# Designing a minibinder for a LOB domain-containing protein

The target is a LOB domain-containing protein from lamiids.

Target sequence: MQNSSPLLSPTDLGSSSNKSRCAACKQLRRRCPSDCIFLPFFPPNDPQRFSLVHRIFGASKVGFMLQQVKDDERADVAESLYYEAQCRIKDPVYGCVGIITHLNDQIRDVQSQLAKVEAQIQVLKARQQVGLRLGTRQPQFPQDSLINSFGMFPDQWLKP

Starting binder: SIDEMVKKAYEYYQNGDYEKAREILKKILEIFLPPPPQYQPDPSYNVAYLFKLLFKVEKKLAKQ

All structures and effects described here come from prediction, and real binding may differ.

## The binder's long loop and flanking helices

Problem: What follows from the binder loop mutations Y45L and N46M?

Solution: Predicted affinity decreases sharply, and the model cannot place the binder reliably. In the parent sequence, the backbone of Y45 hydrogen-bonds to target R88, while N46 nestles against target M65, S80 and L81. Methionine may be too long for that space, though the leucine could also contribute.

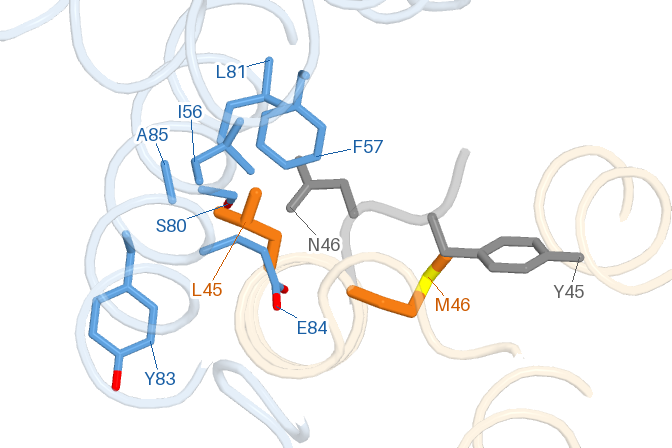
N46M and Y45L overlaid on the parent's pose near target S80, L81 and E84, with old side chains gray, new ones orange and target residues blue. Throughout, dashed lines are the polar contacts of just the one model drawn; the text counts only contacts that most of the models share.

Problem: How does the binder fare with Y13E in helix 1 and Y49F in helix 3?

Solution: It is predicted to bind worse. Both tyrosines hydrogen-bond to target E73 in the parent sequence. E13 instead brings a negative charge near that glutamate, while F49, lacking the hydroxyl, keeps only its contact with target V77. E73 appears to prefer hydrogen-bond donors as neighbors.

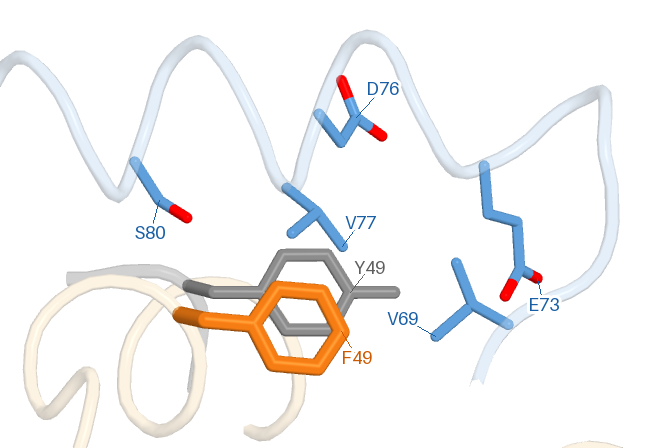
Y49F beside target E73, D76, V77 and S80.

Problem: What is the effect of Y10K in helix 1 with Y39I in the loop?

Solution: The modelled interface deteriorates greatly, leaving no dependable binding position. Y10 normally rests on target V69 and E73 and hydrogen-bonds to the backbone of target K70, while Y39 lies against target Y94. Losing either broad aromatic surface could be responsible.

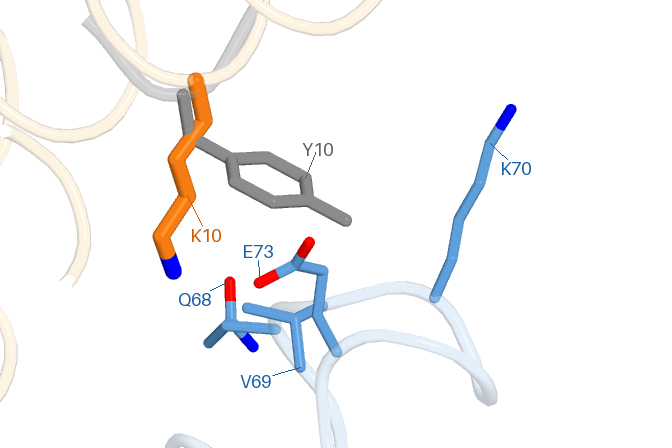
Y10K overlaid on the parent's pose near target V69, K70 and E73.

Problem: What happens when helix 3 carries A48V and Y49F?

Solution: The pair is expected to reduce affinity. V48 retains alanine's contact with target S80 and backbone hydrogen bond to target E84, and also reaches target Y83 and C96. F49, however, again loses the bond to target E73 and the contacts with target D76 and S80, which may outweigh any gain.

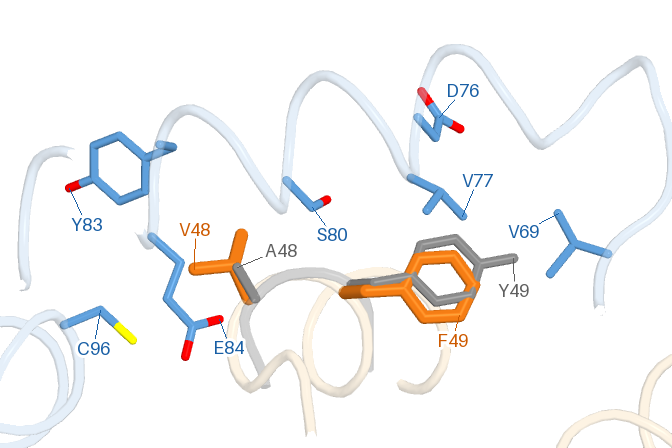
A48V and Y49F among target V77, S80, Y83, E84 and C96.

Problem: What do Y10E in helix 1, D42L in the loop and A48L in helix 3 do together?

Solution: The design is predicted to bind much worse, and its placement is uncertain. Y10E replaces a ring with an acid beside target E73. The backbones of D42 and A48 normally hydrogen-bond to target R88 and E84, respectively, and leucines might disturb that fit.

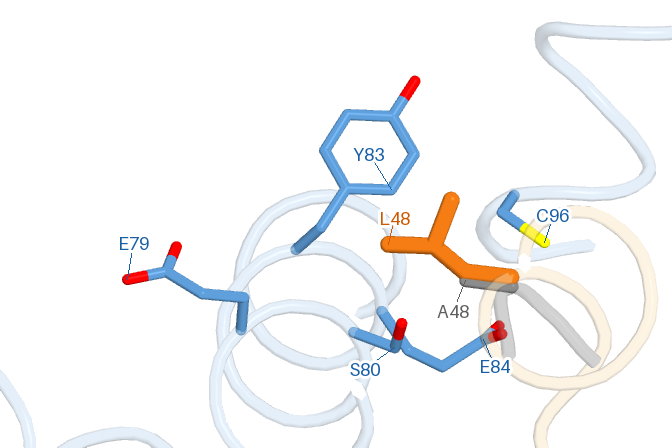
A48L overlaid on the parent's pose near target S80, Y83 and E84.

Problem: How does helix 3 respond to V47S and F51Y?

Solution: The predicted effect is strongly negative, with no trustworthy arrangement of the complex. In the parent sequence, V47 touches target C96 and V97, and F51 touches target I100. Both mutations bring hydroxyls to this hydrophobic patch, where they probably lack partners.

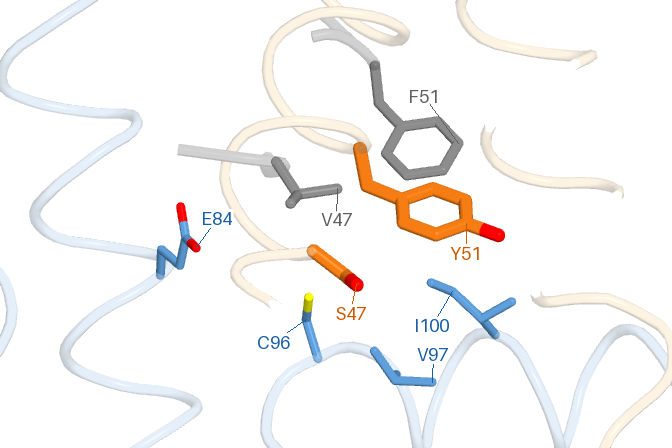
V47S and F51Y near target C96, V97 and I100.

## The loop beside target V93 and Y94

Problem: What comes of the loop mutations Q38N and Q40M?

Solution: Predicted affinity increases, and this design becomes the parent sequence. Where Q40 only grazes target V93, M40 rests against it and forms a hydrogen bond between the two backbones. N38, replacing a residue with no lasting contact, merely brushes target V93 and Y94. The nonpolar methionine is the likelier contributor, although it is not tested alone.

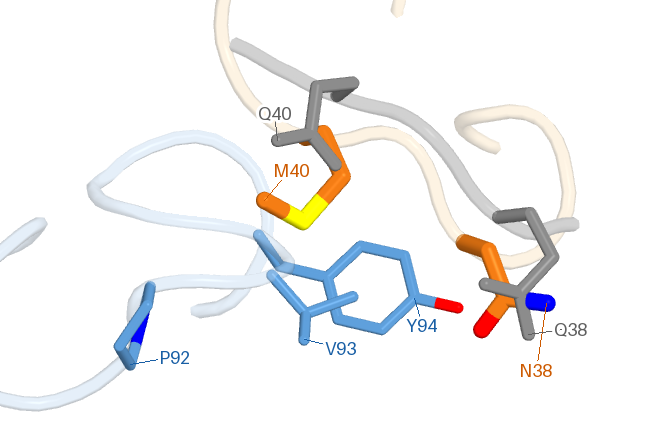
Q40M and Q38N beside target P92, V93 and Y94.

Problem: What is the result of Q14E in helix 1 with P36G in the loop?

Solution: Predicted affinity is essentially unchanged, so the parent sequence stays. Q14 only skims the target, whereas E14 forms a salt bridge with target K70 but sits near the like charges of target D72 and E73. These effects may cancel. G36 gives up proline's faint contact with target Y94.

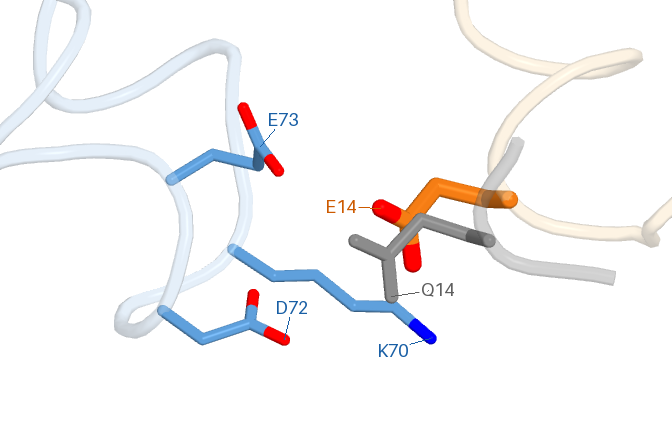
Q14E near target K70, D72 and E73.

## Helix 3 at target S80 and E84

Problem: How do A48T and L50Y in helix 3 affect the design?

Solution: They are expected to enhance affinity, and both are carried forward. T48 keeps alanine's contacts, adds a side-chain hydrogen bond to target E84 and reaches target Y83. A small hydroxyl-bearing residue plausibly suits this spot. Neither leucine nor tyrosine at position 50 contacts the target consistently, so any contribution there is unexplained.

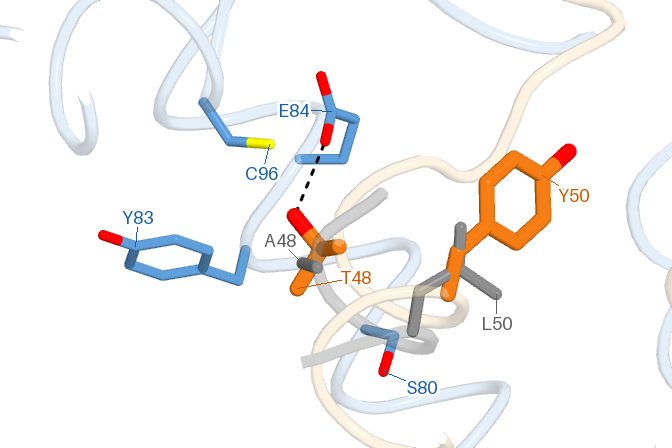
A48T and L50Y, with target S80, Y83, E84 and C96.

Problem: What happens with Y45H in the loop, plus the reversions N38Q in the loop and T48A in helix 3?

Solution: The modelled interface improves, making this the new parent sequence. Unlike N38, Q38 hydrogen-bonds through its backbone to target Y94. H45 preserves the backbone bond to target R88. A48 loses threonine's extra bond but still sits against target S80 and E84. Elsewhere, binder F32 gains contact with target V97, and binder L33 with target I100 and T101. The loop may be seated better, but no single mutation can be credited.

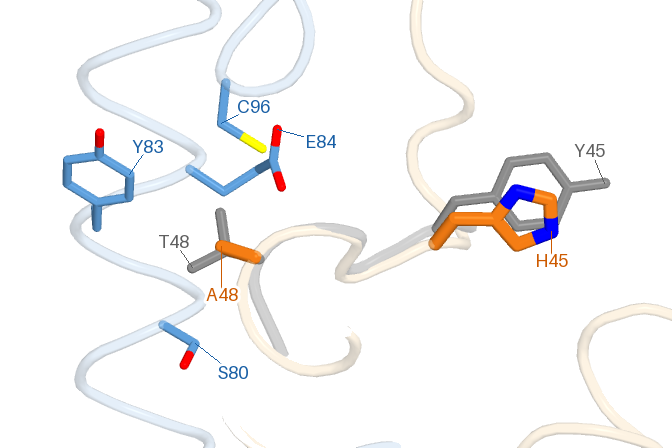
T48A and Y45H, with target S80, Y83, E84 and C96.

Problem: What does combining A48L and Y49F in helix 3 do?

Solution: Predicted affinity decreases substantially. L48 reaches target Y83 and keeps its backbone bond to target E84. F49 touches target V69 and V77 but loses tyrosine's hold on target E73, D76 and S80. Binder N46 also loses its bond to the backbone of target V77, suggesting that the start of the helix shifts.

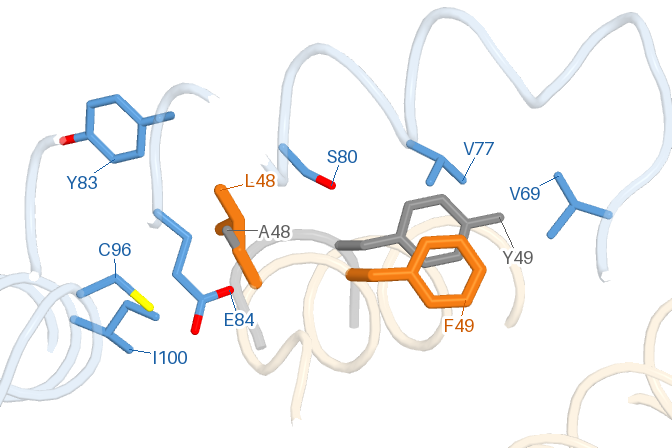
A48L and Y49F among target V69, V77, S80, Y83 and E84.

## The loop and its neighboring helix contacts

Problem: How does the binder fare with P41L in the loop and K52M in helix 3?

Solution: The predicted effect is negative. P41 fits against target R88, V93 and Y94, whereas L41 touches only V93. M52 still lies against target D76 but, being uncharged, cannot keep lysine's salt bridge. Both losses plausibly matter.

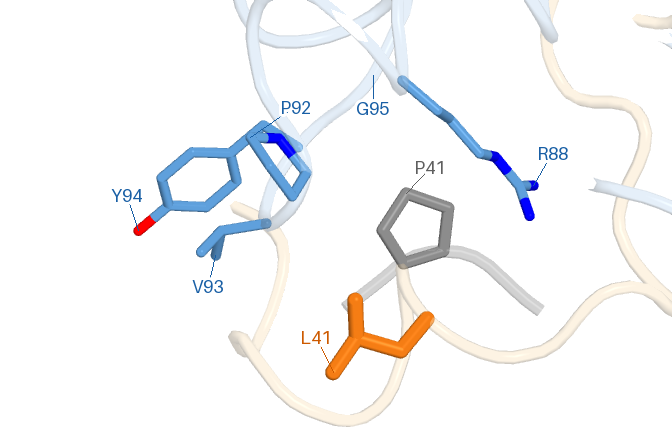
P41L beside target R88, V93 and Y94.

Problem: What follows from Y10L in helix 1, P35N in the loop and Y49F in helix 3?

Solution: The design is predicted to bind far worse, and the model is unsure where it sits. The two tyrosine mutations remove hydroxyls that can bond to the backbone of target K70 and to target E73. P35N replaces a rigid, nonpolar residue lying on target Y94, V97 and T101. Their separate costs are unknown.

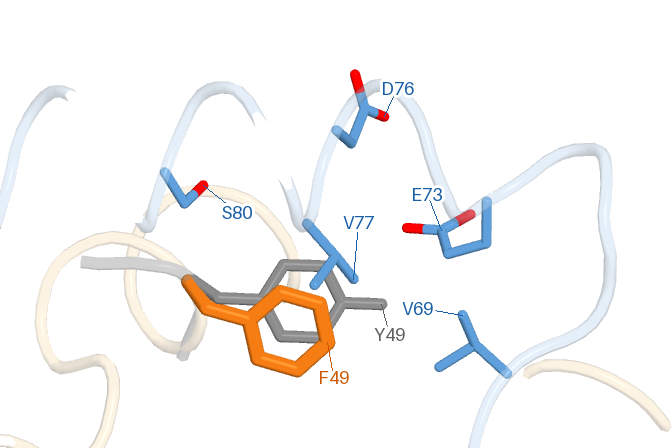
Y49F overlaid on the parent's pose near target E73, D76, V77 and S80.

Problem: What is the effect of F51L and K52R in helix 3?

Solution: The modelled interface deteriorates markedly. L51 still touches target I100, and R52 keeps the salt bridge to target D76 while adding a hydrogen bond to target S80. These local contacts do not explain the result. Farther away, binder M40 loses its backbone bond to target V93, which may reflect a displaced loop.

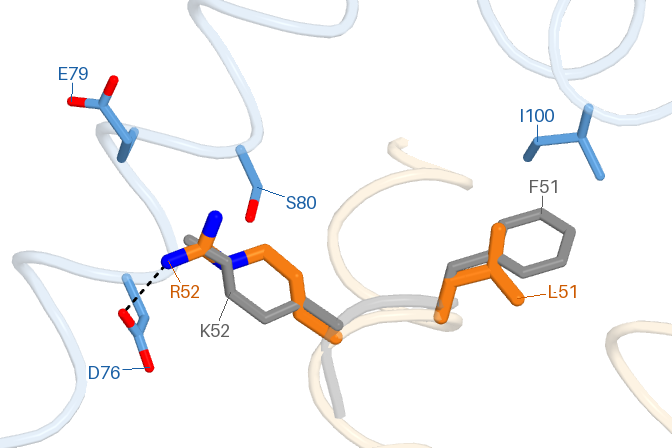
K52R and F51L near target D76, S80 and I100.

Problem: What do P35R and P41G in the loop do alongside A48Q in helix 3?

Solution: They are expected to reduce affinity greatly, and no reliable complex emerges. Both prolines normally touch target Y94, and replacing them probably loosens the loop. Glutamine also needs more room than alanine beside target S80 and E84.

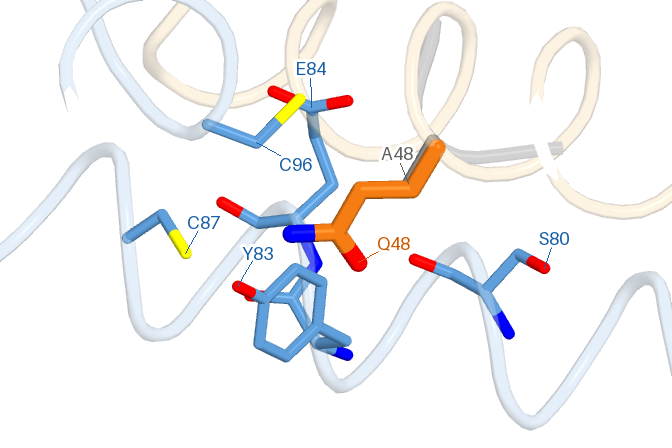
A48Q overlaid on the parent's pose near target S80, Y83 and E84.

Problem: How does the loop respond to L33V and N46D?

Solution: Predicted affinity decreases steeply, with the binder's position unresolved. Valine may be too short to reach target I100 and T101 as L33 does. N46 hydrogen-bonds to the backbone of target V77, and aspartate lacks its donor amide while adding negative charge near target E84.

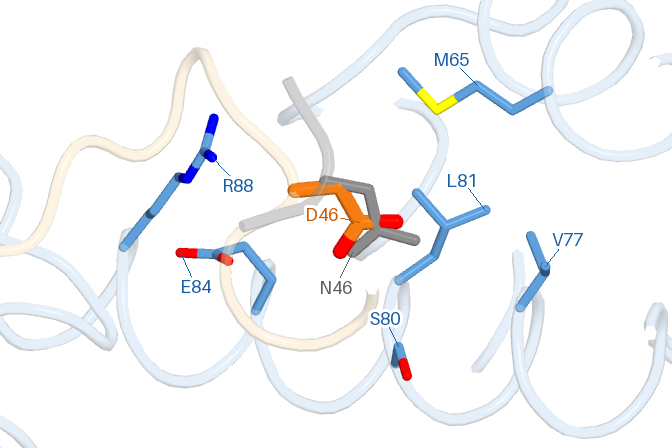
N46D overlaid on the parent's pose near target V77, S80, L81 and E84.

Problem: What comes of P35I and P43A in the loop with F51L in helix 3?

Solution: The predicted effect is severely negative, and the binder's placement is doubtful. P35 normally sits on target Y94, V97 and T101, while P43 only brushes the target, including I56 and F57, and may mainly shape the loop. F51L, which removes the ring beside target I100, again appears in a much poorer design.

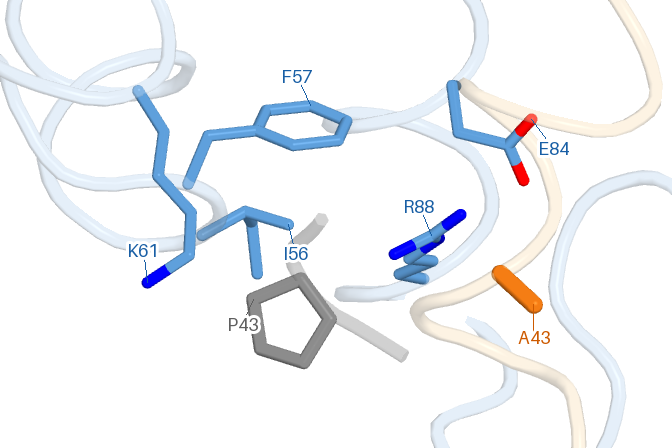
P43A overlaid on the parent's pose near target I56, F57, K61 and R88.

## Along the face of helix 3

Problem: What happens when helix 3 carries A48F and K56N?

Solution: The binder is predicted to bind worse. F48 extends alanine's contacts to target Y83 and C96, but binder Y49 loses its hydrogen bond to target E73, perhaps because the ring nudges the helix. N56 only grazes target D76, giving up lysine's salt bridges to target E73 and D76.

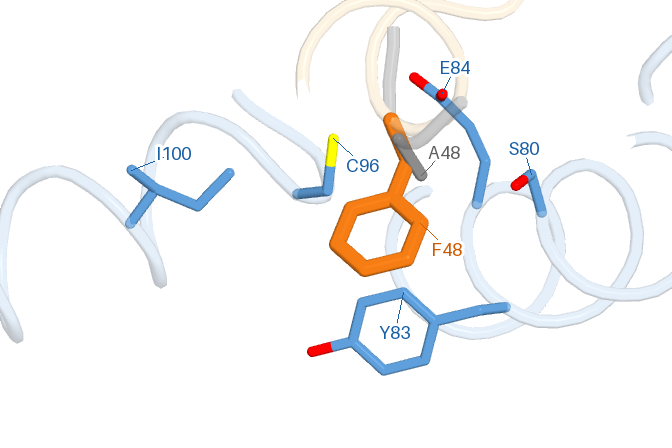
A48F among target S80, Y83, E84 and C96.

Problem: What is the result of V47I and A48K in helix 3?

Solution: The modelled interface deteriorates drastically, with no credible placement of the binder. In the parent sequence, both backbones hydrogen-bond to target E84, and V47 touches target C96. Lysine could in principle pair with E84, but the larger side chains may obstruct this close approach.

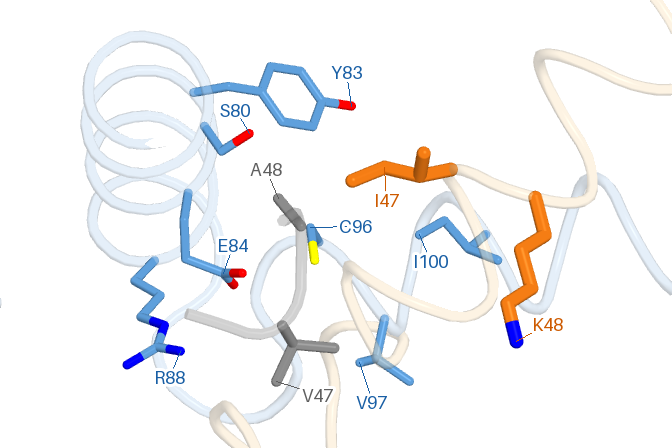
V47I and A48K overlaid on the parent's pose near target S80, E84 and C96.

## What this target wants from a binder

The best design is the parent sequence established by N38Q, Y45H and T48A. It differs from the start by Q40M, Y45H and L50Y, and is predicted to bind far better, with a confidently modelled interface.

Final binder: SIDEMVKKAYEYYQNGDYEKAREILKKILEIFLPPPPQYMPDPSHNVAYYFKLLFKVEKKLAKQ

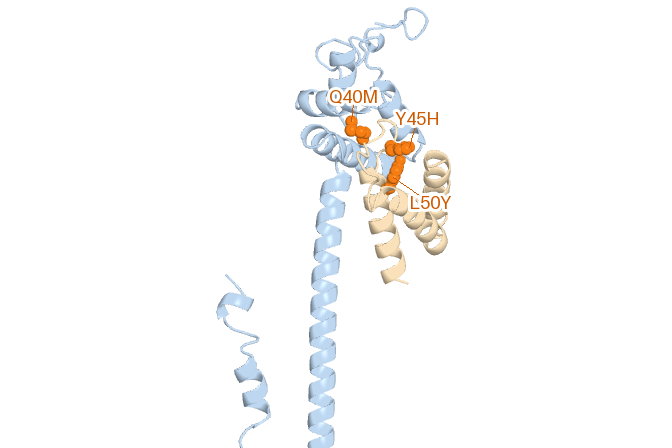
The final complex, with the target pale blue, the binder pale orange and side chains that differ from the start as orange spheres.

Because mutations always come in groups, the preferences at each position are inferences. Near target E73 and D76, the predictions favor donors and positive charge: binder Y49 with its hydroxyl, and lysines at 52 and 56. Binder Y10 extends this contact to target V69 and K70.

At target S80 and E84, they favor asparagine at binder position 46, valine at 47 and a small alanine or threonine at 48, letting the backbone approach closely. Binder D42 and H45 add backbone bonds to target R88.

Along target V93, Y94, C96, V97 and I100, they favor nonpolar and aromatic side chains: binder F32, L33, Y39, M40, V47 and F51, with P35 and P41 supporting the loop.

The predictions argue against bulk at binder position 48, acids facing target E73, new polar groups on the hydrophobic patch, and replacing the tyrosines at 10 and 49 or the prolines at 35 and 41.